# Nanobody variants against a Campylobacterales addiction module antitoxin

The nanobody covers a mostly helical surface near the N-terminus of its target, an addiction module antitoxin from Campylobacterales. Aromatic and aliphatic side chains lie there among lysines, acidic residues and small polar groups. All structures and outcomes described here come from computation, and none has been measured.

Target sequence: MLDIYYENSFKADYKKLVKQGFDIDLLSTAIEYLINKIELPKKYKNHSLTGSFKGYFDCHLKPDCVLIYKIENNTLYLVRIGSHSNLFKSYK

Starting nanobody: QLQLVESGGGLVQAGGSMRLSCAASGSIATSNMGWHRQAPGKQRELVAAIDLFMTNYDDSVKGRFTISRDNTKNTVYLQMNSLKVEDTAVYYCARRTSGRSGSYYWGQGTQVTVSS

Modelled complex:
């Protein structure tokens, strides 16, 4: 089972989503797959990122909510969570 | 089936400290875990909860109690400091079930008695 590390950016994103009524079970289900090293089902549209995000993954917890994560040194790093547009807004 | 077993309760003088443990039969890494308490003749009330990295406390215990967990031991803790007589209760470990709010798996409870 992987260890879990919550990056500060993830903590801030998550607190905002909880205030908005985000269904935290969606995140917990994805984390259970990841920490047990089980391939995410196809509905998550899990894929590796490129460019400045090389080494990171994007998976869809629901159509308008993605999880950005990295796995390294037996540790699941939770990096960002939120809508795709909000997470990448500053590069528009 | 998930089972929760509390331990660490007993008699303690006011102002004292005590640590409760809750051993789970399975993984609790992503579980919403909590401690509840019930004094005689009163309703069971939430004391502390932990969900991922987030903790929440009842105002009456804030600053005195600390919830934590050890995922490698599947164990949740409640560190209770500066204990008061009004903290006397049966303390229950709980896991909130996923998918629907309001449902819990409960432990058997452990008695905490604070004497003056």
């Amino acid at each position: 089972m992987l260890d879990i590390y919550y990056e500060n950016s993830f903590k801030a994103d998550y607190k905002k989503l909880v205030k908005q009524g985000f269904d935290i079970d969606l995140l917990s289900t994805a984390i259970e797959y990841l920490i047990n090293k089980i391939e995410l089902p196809k509905k998550y549209k899990n894929h590796s990122l490129t460019g400045s995000f090389k080494g990171y993954f994007d998976c869809h917890l629901k159509p308008d909510c993605v999880l950005i994560y990295k796995i390294e040194n037996n540790t699941l790093y939770l990096v960002r969570i939120g809508s795709h547009s909000n997470l990448f807004k500053s590069y528009k | 089936q998930l089972q929760l077993v509390e331990s660490g309760g007993g008699l303690v003088q006011a102002g004292g400290s005590m640590r409760l443990s809750c051993a789970a039969s399975g993984s609790i890494a992503t579980s919403n875990m909590g401690w509840h308490r019930q004094a005689p003749g009163k309703q069971r009330e939430l004391v502390a909860a932990i969900d991922l990295f987030m903790t929440n406390y009842d105002d009456s215990v804030k600053g005195r109690f600390t919830i934590s967990r050890d995922n490698t031991k599947n164990t949740v803790y409640l560190q209770m400091n500066s204990l008061k007589v009004e903290d006397t209760a049966v303390y229950y470990c709980a896991r909130r079930t996923s998918g629907r709010s309001g449902s819990y798996y409960w432990g058997q409870g452990t008695q905490v008695t604070v004497s003056s």

Numbering runs sequentially along each chain and follows no antibody scheme. In the starting model, binder CDR2 residues L52, F53 and M54 together cover target Y6, F10, K11, Y14 and K15. In CDR1, T30 rests against target S28, I31 and E32 and hydrogen-bonds to E32. In CDR3, the backbone of G99 bonds to target D25.

Each trial edits the parent sequence, meaning the best binder so far, and is compared with it.

## Trial 1: T30H, D51E, L52I, F53L

The predicted effect of T30H, D51E, L52I and F53L on affinity is detrimental. The edits replace three residues that lie against the target, including the ring of F53 beside target Y6, F10 and Y14. The variant cannot be placed reliably, so its new contacts are unknown, and no single edit can be blamed.

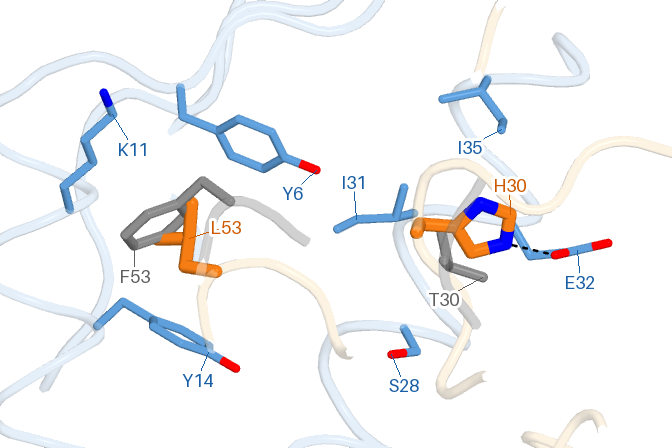
T30H and F53L near target Y6, Y14, I31 and E32, with old side chains in gray, new ones in orange and target residues in blue. Each close-up shows one of several predicted models, with close polar atoms joined by dashes; the text follows the consensus of the predictions, so the two can differ.

## Trial 2: A29Y

According to the prediction, the A29Y variant binds the target worse than the parent sequence. A29, in CDR1, only grazes target I35. A tyrosine ring may be too bulky here, though there is no dependable model of the variant to confirm this.

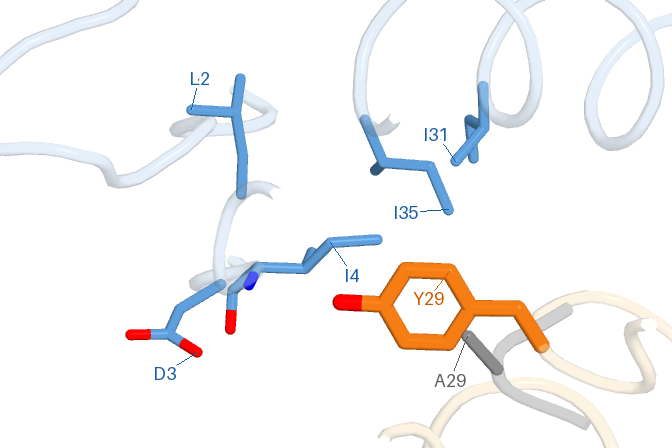
A29Y beside target I4, I31 and I35.

## Trial 3: L52F

With L52F, the binder appears in the model to hold the target about as tightly, so the edit is not kept. Leucine touches target Y6 and Y14, and phenylalanine extends to L27, S28 and I31 as well. In this background, the wider contact brings no evident advantage.

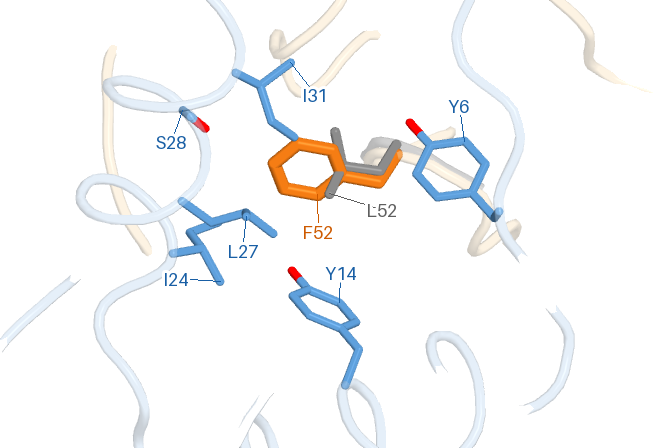
L52F among target Y6, Y14, L27, S28 and I31.

## Trial 4: S98H

As a result of S98H, predicted affinity is neither gained nor lost. Serine and histidine at this CDR3 position both merely brush target D25, which is consistent with the tie. A hydrogen bond appears elsewhere, between binder S27 and target E32, without apparent benefit. Serine stays.

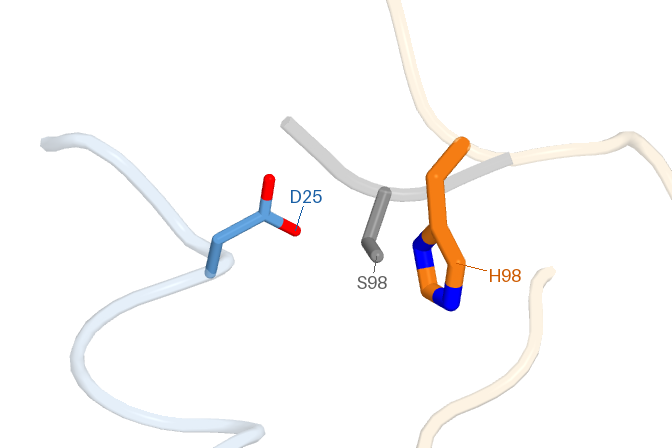
S98H next to target D25.

## Trial 5: T30V

For T30V, the computed call on binding is neutral, and threonine stays. Valine has a similar shape but no hydroxyl. It loses the contact and hydrogen bond with target E32, remains against S28 and I31, and adds a backbone hydrogen bond to S28. Shape may matter more here than the hydroxyl does.

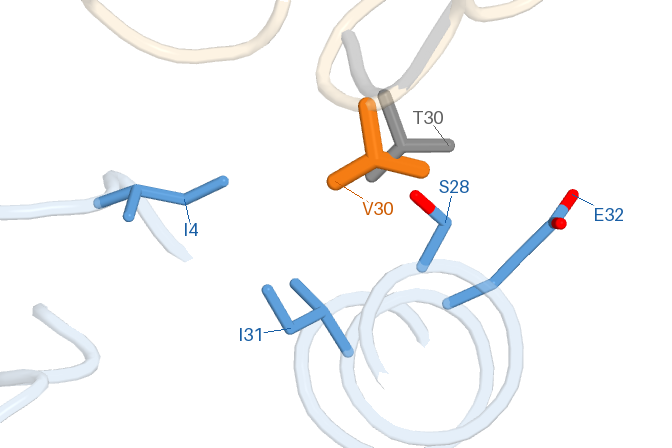
T30V with target I4, S28, I31 and E32.

## Trial 6: D51Q

The expected effect of D51Q on affinity is strongly beneficial, and the variant becomes the parent sequence. Aspartate at this CDR2 position lightly touches target Y14 and I24, while glutamine only skims I24. Elsewhere, binder L52 now meets target I24, and binder S27 hydrogen-bonds to target E32.

The direct contacts do not explain so large a change. One possibility is that a polar but uncharged side chain suits this spot, where a carboxylate could be repelled by target D25 or be costly to shield from water.

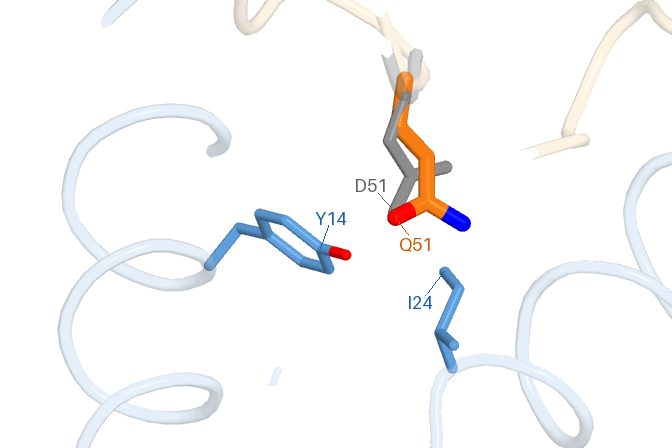
D51Q beside target Y14 and I24.

## Trial 7: A29S, L52F, S98R, R100S

The variant with A29S, L52F, S98R and R100S is predicted to bind better than the parent sequence, and all four edits are carried forward. F52 keeps leucine's contacts with target Y6, Y14 and I24 and adds L27, S28 and I31. Where S98 has no lasting contact, R98 lies along target D25, hydrogen-bonds to T29 and forms a salt bridge with E32. Binder position 29 remains peripheral, and position 100 has no stable partner before or after.

Binder T30 and G99 gain backbone hydrogen bonds to target S28 and D25, respectively, while binder S27 lets go of target E32 and binder F53 of target K15. The ring on a hydrophobic patch and the positive charge between acidic residues are plausible contributors, but this trial cannot separate them.

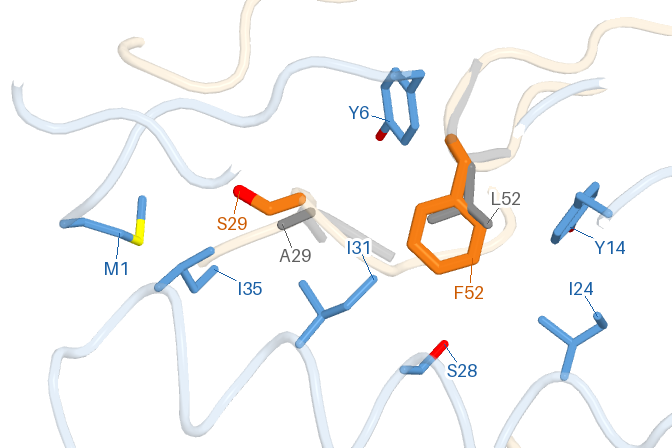
L52F and A29S with target M1, Y6, Y14, I24, I31 and I35.

## Trial 8: F52G

With F52G, the binder is expected to hold the target far less tightly. Glycine removes the whole side chain that spans from target Y6 and Y14 to I24, L27, S28 and I31. No trustworthy complex emerges, but an uncovered hydrophobic patch and a floppier CDR2 are reasonable suspects.

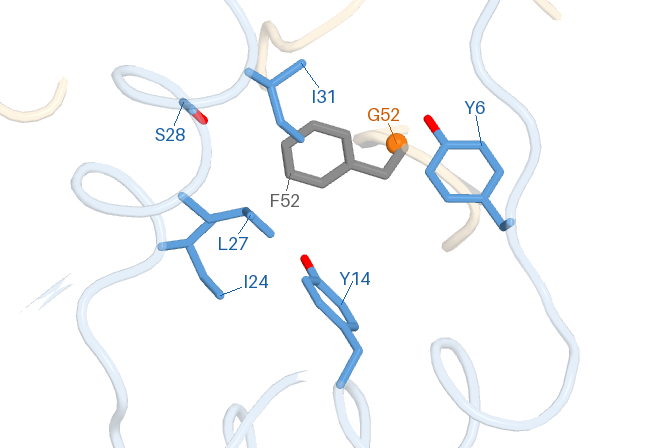
F52G laid onto the parent's pose, with target Y6, Y14, I24, L27 and I31.

## Trial 9: S29F, T30Y, F53V, M54Y

As a result of S29F, T30Y, F53V and M54Y, much predicted affinity is lost. Two small CDR1 residues become aromatic, as does M54, which lies against target Y14 and K15. Meanwhile, binder position 53 loses its ring. Crowding and lost packing could both contribute, but the variant's placement is too uncertain to tell.

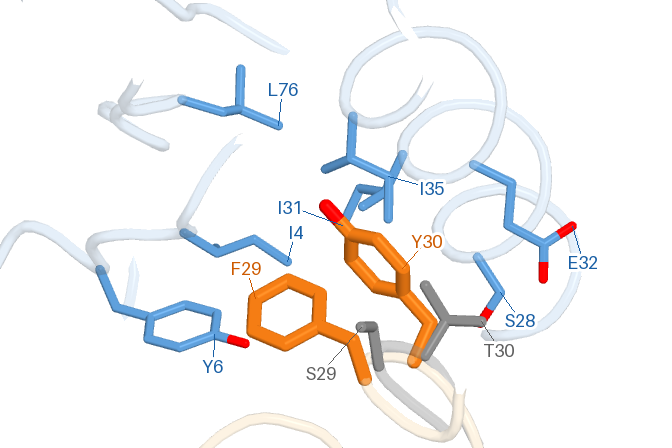
T30Y and S29F laid onto the parent's pose, with target I4, S28, I31, E32 and I35.

## Trial 10: S29A

For S29A, the computed call on binding is favorable, and alanine returns to the parent sequence. Serine grazes target M1 and I35, and alanine grazes I4 and I35. Such light contacts explain little, although a methyl group may suit these nonpolar neighbors better than a hydroxyl. The result suggests that the gain in trial 7 comes from among its other three edits.

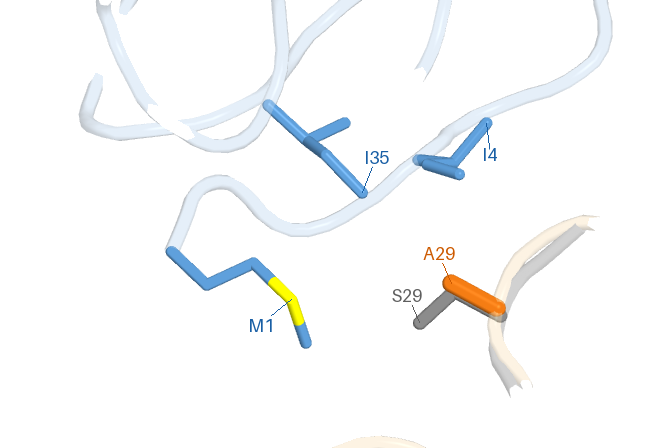
S29A near target M1, I4 and I35.

## Trial 11: T30V, F52L, R96W, R98S

The modelled effect of T30V, F52L, R96W and R98S on affinity is strongly detrimental. V30 retains only target I31, and L52 falls short of target I24 and S28. S98 makes a backbone hydrogen bond to target D25 but lacks arginine's links to T29 and E32. Binder position 96, in CDR3, has no steady partner either way. The interface thins in all three loops, so the loss cannot be assigned to one edit.

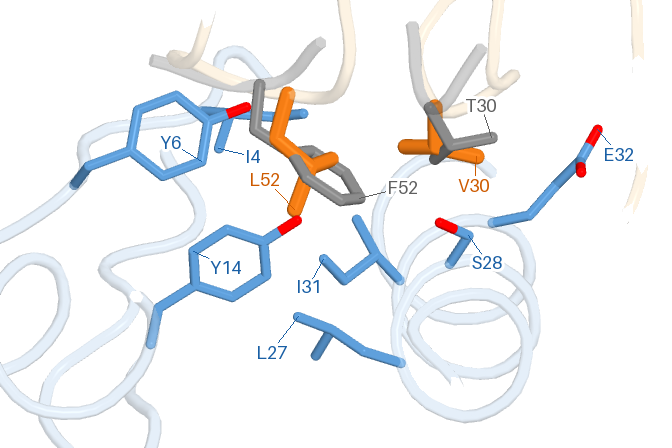
F52L and T30V with target Y6, Y14, L27, S28, I31 and E32.

## Trial 12: F52V

According to the prediction, the F52V variant binds far worse than the parent sequence. Valine is hydrophobic but short, and probably cannot stretch from target Y6 and Y14 to the helix bearing I24 and I31 as the ring does. The model settles on no reliable arrangement in which to check this.

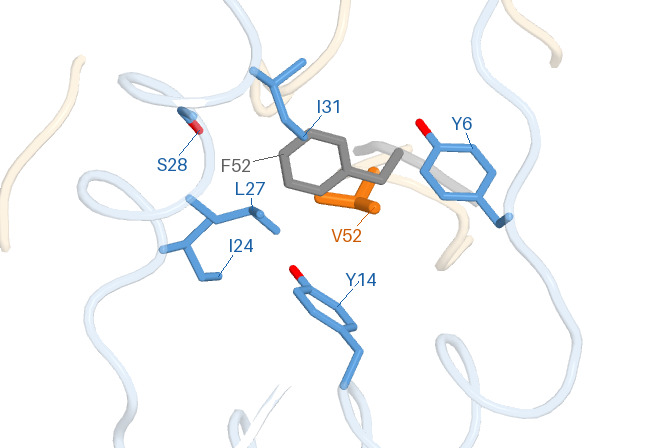
F52V among target Y6, Y14, I24, L27 and I31.

## Trial 13: T30V, Q51V, F52Y, R98N

With T30V, Q51V, F52Y and R98N, the binder appears in the model to bind far less tightly. Y52 hydrogen-bonds to the side chain and backbone of target S28 but loses I24. V30 gives up target E32, N98 keeps only its contact with target D25, and V51, like glutamine, makes little contact. The new hydrogen bonds evidently do not outweigh the other changes, and tyrosine's own effect remains unresolved.

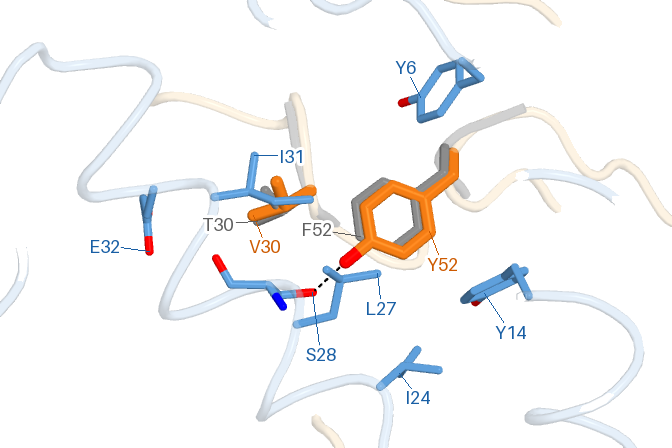
F52Y and T30V with target Y6, Y14, I24, S28, I31 and E32.

## Trial 14: T30L, Q51W, F52D, R98K

As a result of T30L, Q51W, F52D and R98K, computed affinity drops sharply. Aspartate puts a charge where F52 meets a largely hydrophobic patch, and binder positions 30 and 51 grow bulkier. Lysine keeps the charge of R98 but not its forked hydrogen-bonding group. Any of these could hurt, and there is no credible bound structure to distinguish them.

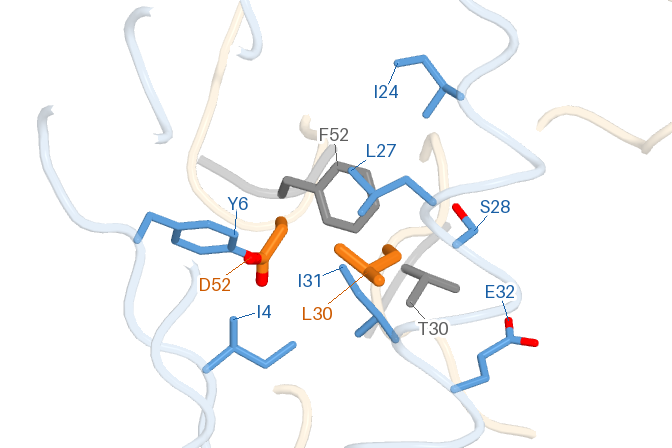
T30L and F52D laid onto the parent's pose, with target Y6, I24, L27, I31 and E32.

## Trial 15: F52L

For F52L, the computed call on binding is strongly unfavorable. Leucine still touches target Y6, Y14, L27 and I31 but no longer reaches I24 or S28. The same two residues tie at position 52 in trial 3, so the value of the ring seems to depend on the rest of the binder. Its extra reach may pay off only with Q51 or R98 in place.

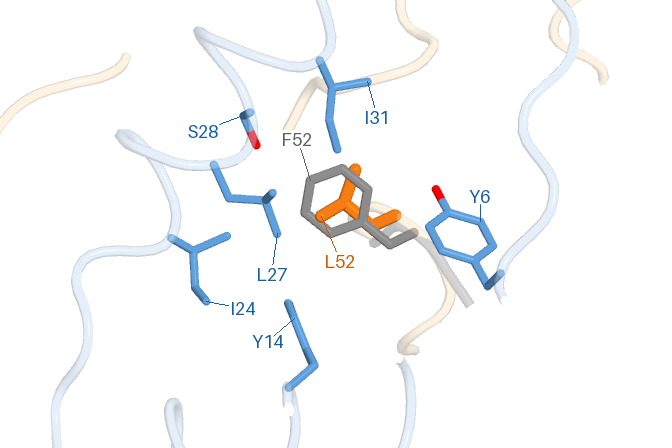
F52L among target Y6, Y14, I24, L27, S28 and I31.

## Trial 16: T30V

From T30V, no effect on affinity is expected, and the parent sequence keeps threonine. Valine preserves the backbone hydrogen bond to target S28 and the packing against S28, I31 and E32, losing only the hydrogen bond to E32. Target S28 also gains a hydrogen bond from binder Q51 and a contact with binder R98. As in trial 5, the threonine hydroxyl looks dispensable.

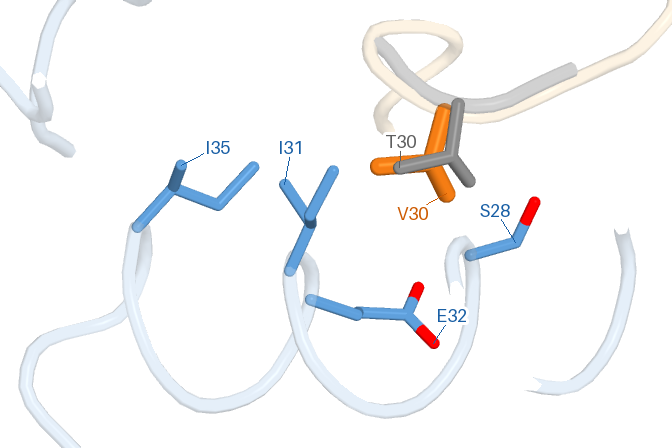
T30V beside target S28, I31, E32 and I35.

## Trial 17: T30A, F52L, F53L, M54L

The variant with T30A, F52L, F53L and M54L is predicted to bind worse than the parent sequence. A30 loses the hydrogen bond to target E32, and L52 holds only target L27 and I31. L53 and L54 both leave target K15, although L54 adds a backbone hydrogen bond to target Y14. Binder R98 loses its bond to target T29.

The setback is milder than for F52L alone. New contacts may partly compensate, as binder Q51 engages target I24 and D25 and binder S27 meets target M1.

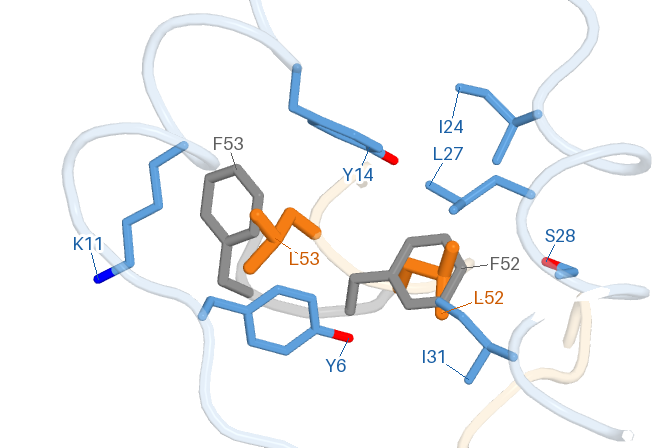
F52L and F53L with target Y6, K11, Y14, L27 and I31.

## Trial 18: Q51L

With Q51L, the binder is expected to hold the target far less tightly. Both side chains only skim target Y14, I24 and S28, and binder R98 even gains a contact with target S28, so the contacts do not account for the loss. Together with trial 6, this suggests that lacking a negative charge is not enough and that glutamine's polar amide matters.

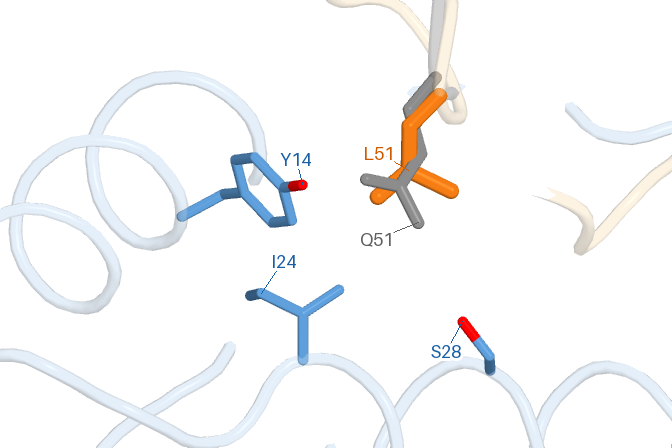
Q51L near target Y14, I24 and S28.

## Trial 19: R98N

As a result of R98N, predicted affinity is lost. Asparagine touches and hydrogen-bonds to target D25, but the bond to T29 and the salt bridge with E32 disappear. Binder M54 also loses target Y14, and binder G99 its backbone bond to target D25. Arginine's length and charge probably let it engage a stretch of helix that a short, neutral residue cannot span.

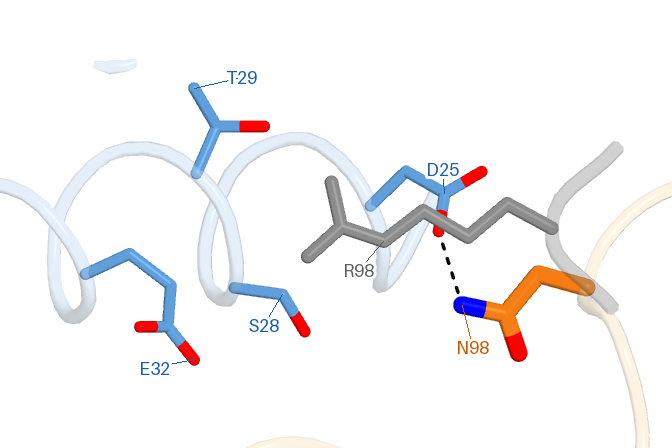
R98N with target D25, S28, T29 and E32.

## The best design

The best design overall is that of trial 10. It differs from the start by D51Q, L52F, S98R and R100S, is predicted to bind far better, and has a confidently modelled interface.

Final nanobody: QLQLVESGGGLVQAGGSMRLSCAASGSIATSNMGWHRQAPGKQRELVAAIQFFMTNYDDSVKGRFTISRDNTKNTVYLQMNSLKVEDTAVYYCARRTRGSSGSYYWGQGTQVTVSS

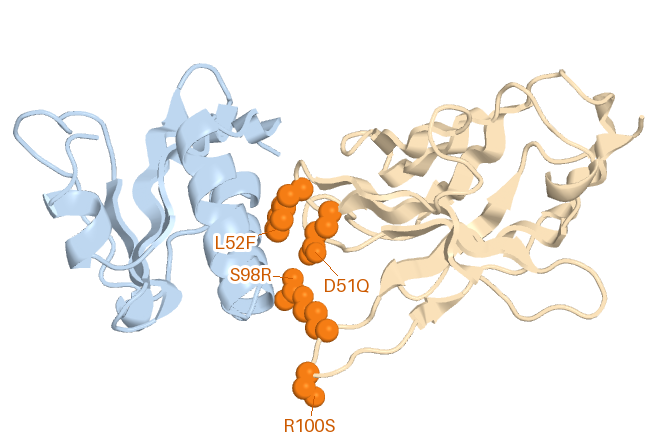
The whole final complex, with the target in pale blue, the binder in pale orange and side chains that differ from the start as orange spheres.

## What this target wants from a binder

The predictions favor an interface built around a hydrophobic CDR2. Binder F52 spans target Y6, Y14, I24, L27, S28 and I31. Beside it, binder F53 and M54 cover target Y6, F10, K11, Y14 and K15, although neither is tested alone. At binder position 51, glutamine is strongly preferred to aspartate or leucine despite making little contact.

In CDR3, the predictions favor a long, positive arginine at position 98, running along target D25, T29 and E32, with the backbone of binder G99 also bonded to D25. R100S has no demonstrated role of its own. In CDR1, they favor compact side chains: alanine at position 29 and either threonine or valine at 30.

The changes predicted to weaken binding, and so best avoided, are shrinking F52 in the final background, making position 51 acidic or hydrophobic, swapping R98 for a short neutral residue, and putting a bulky or polar side chain at position 29.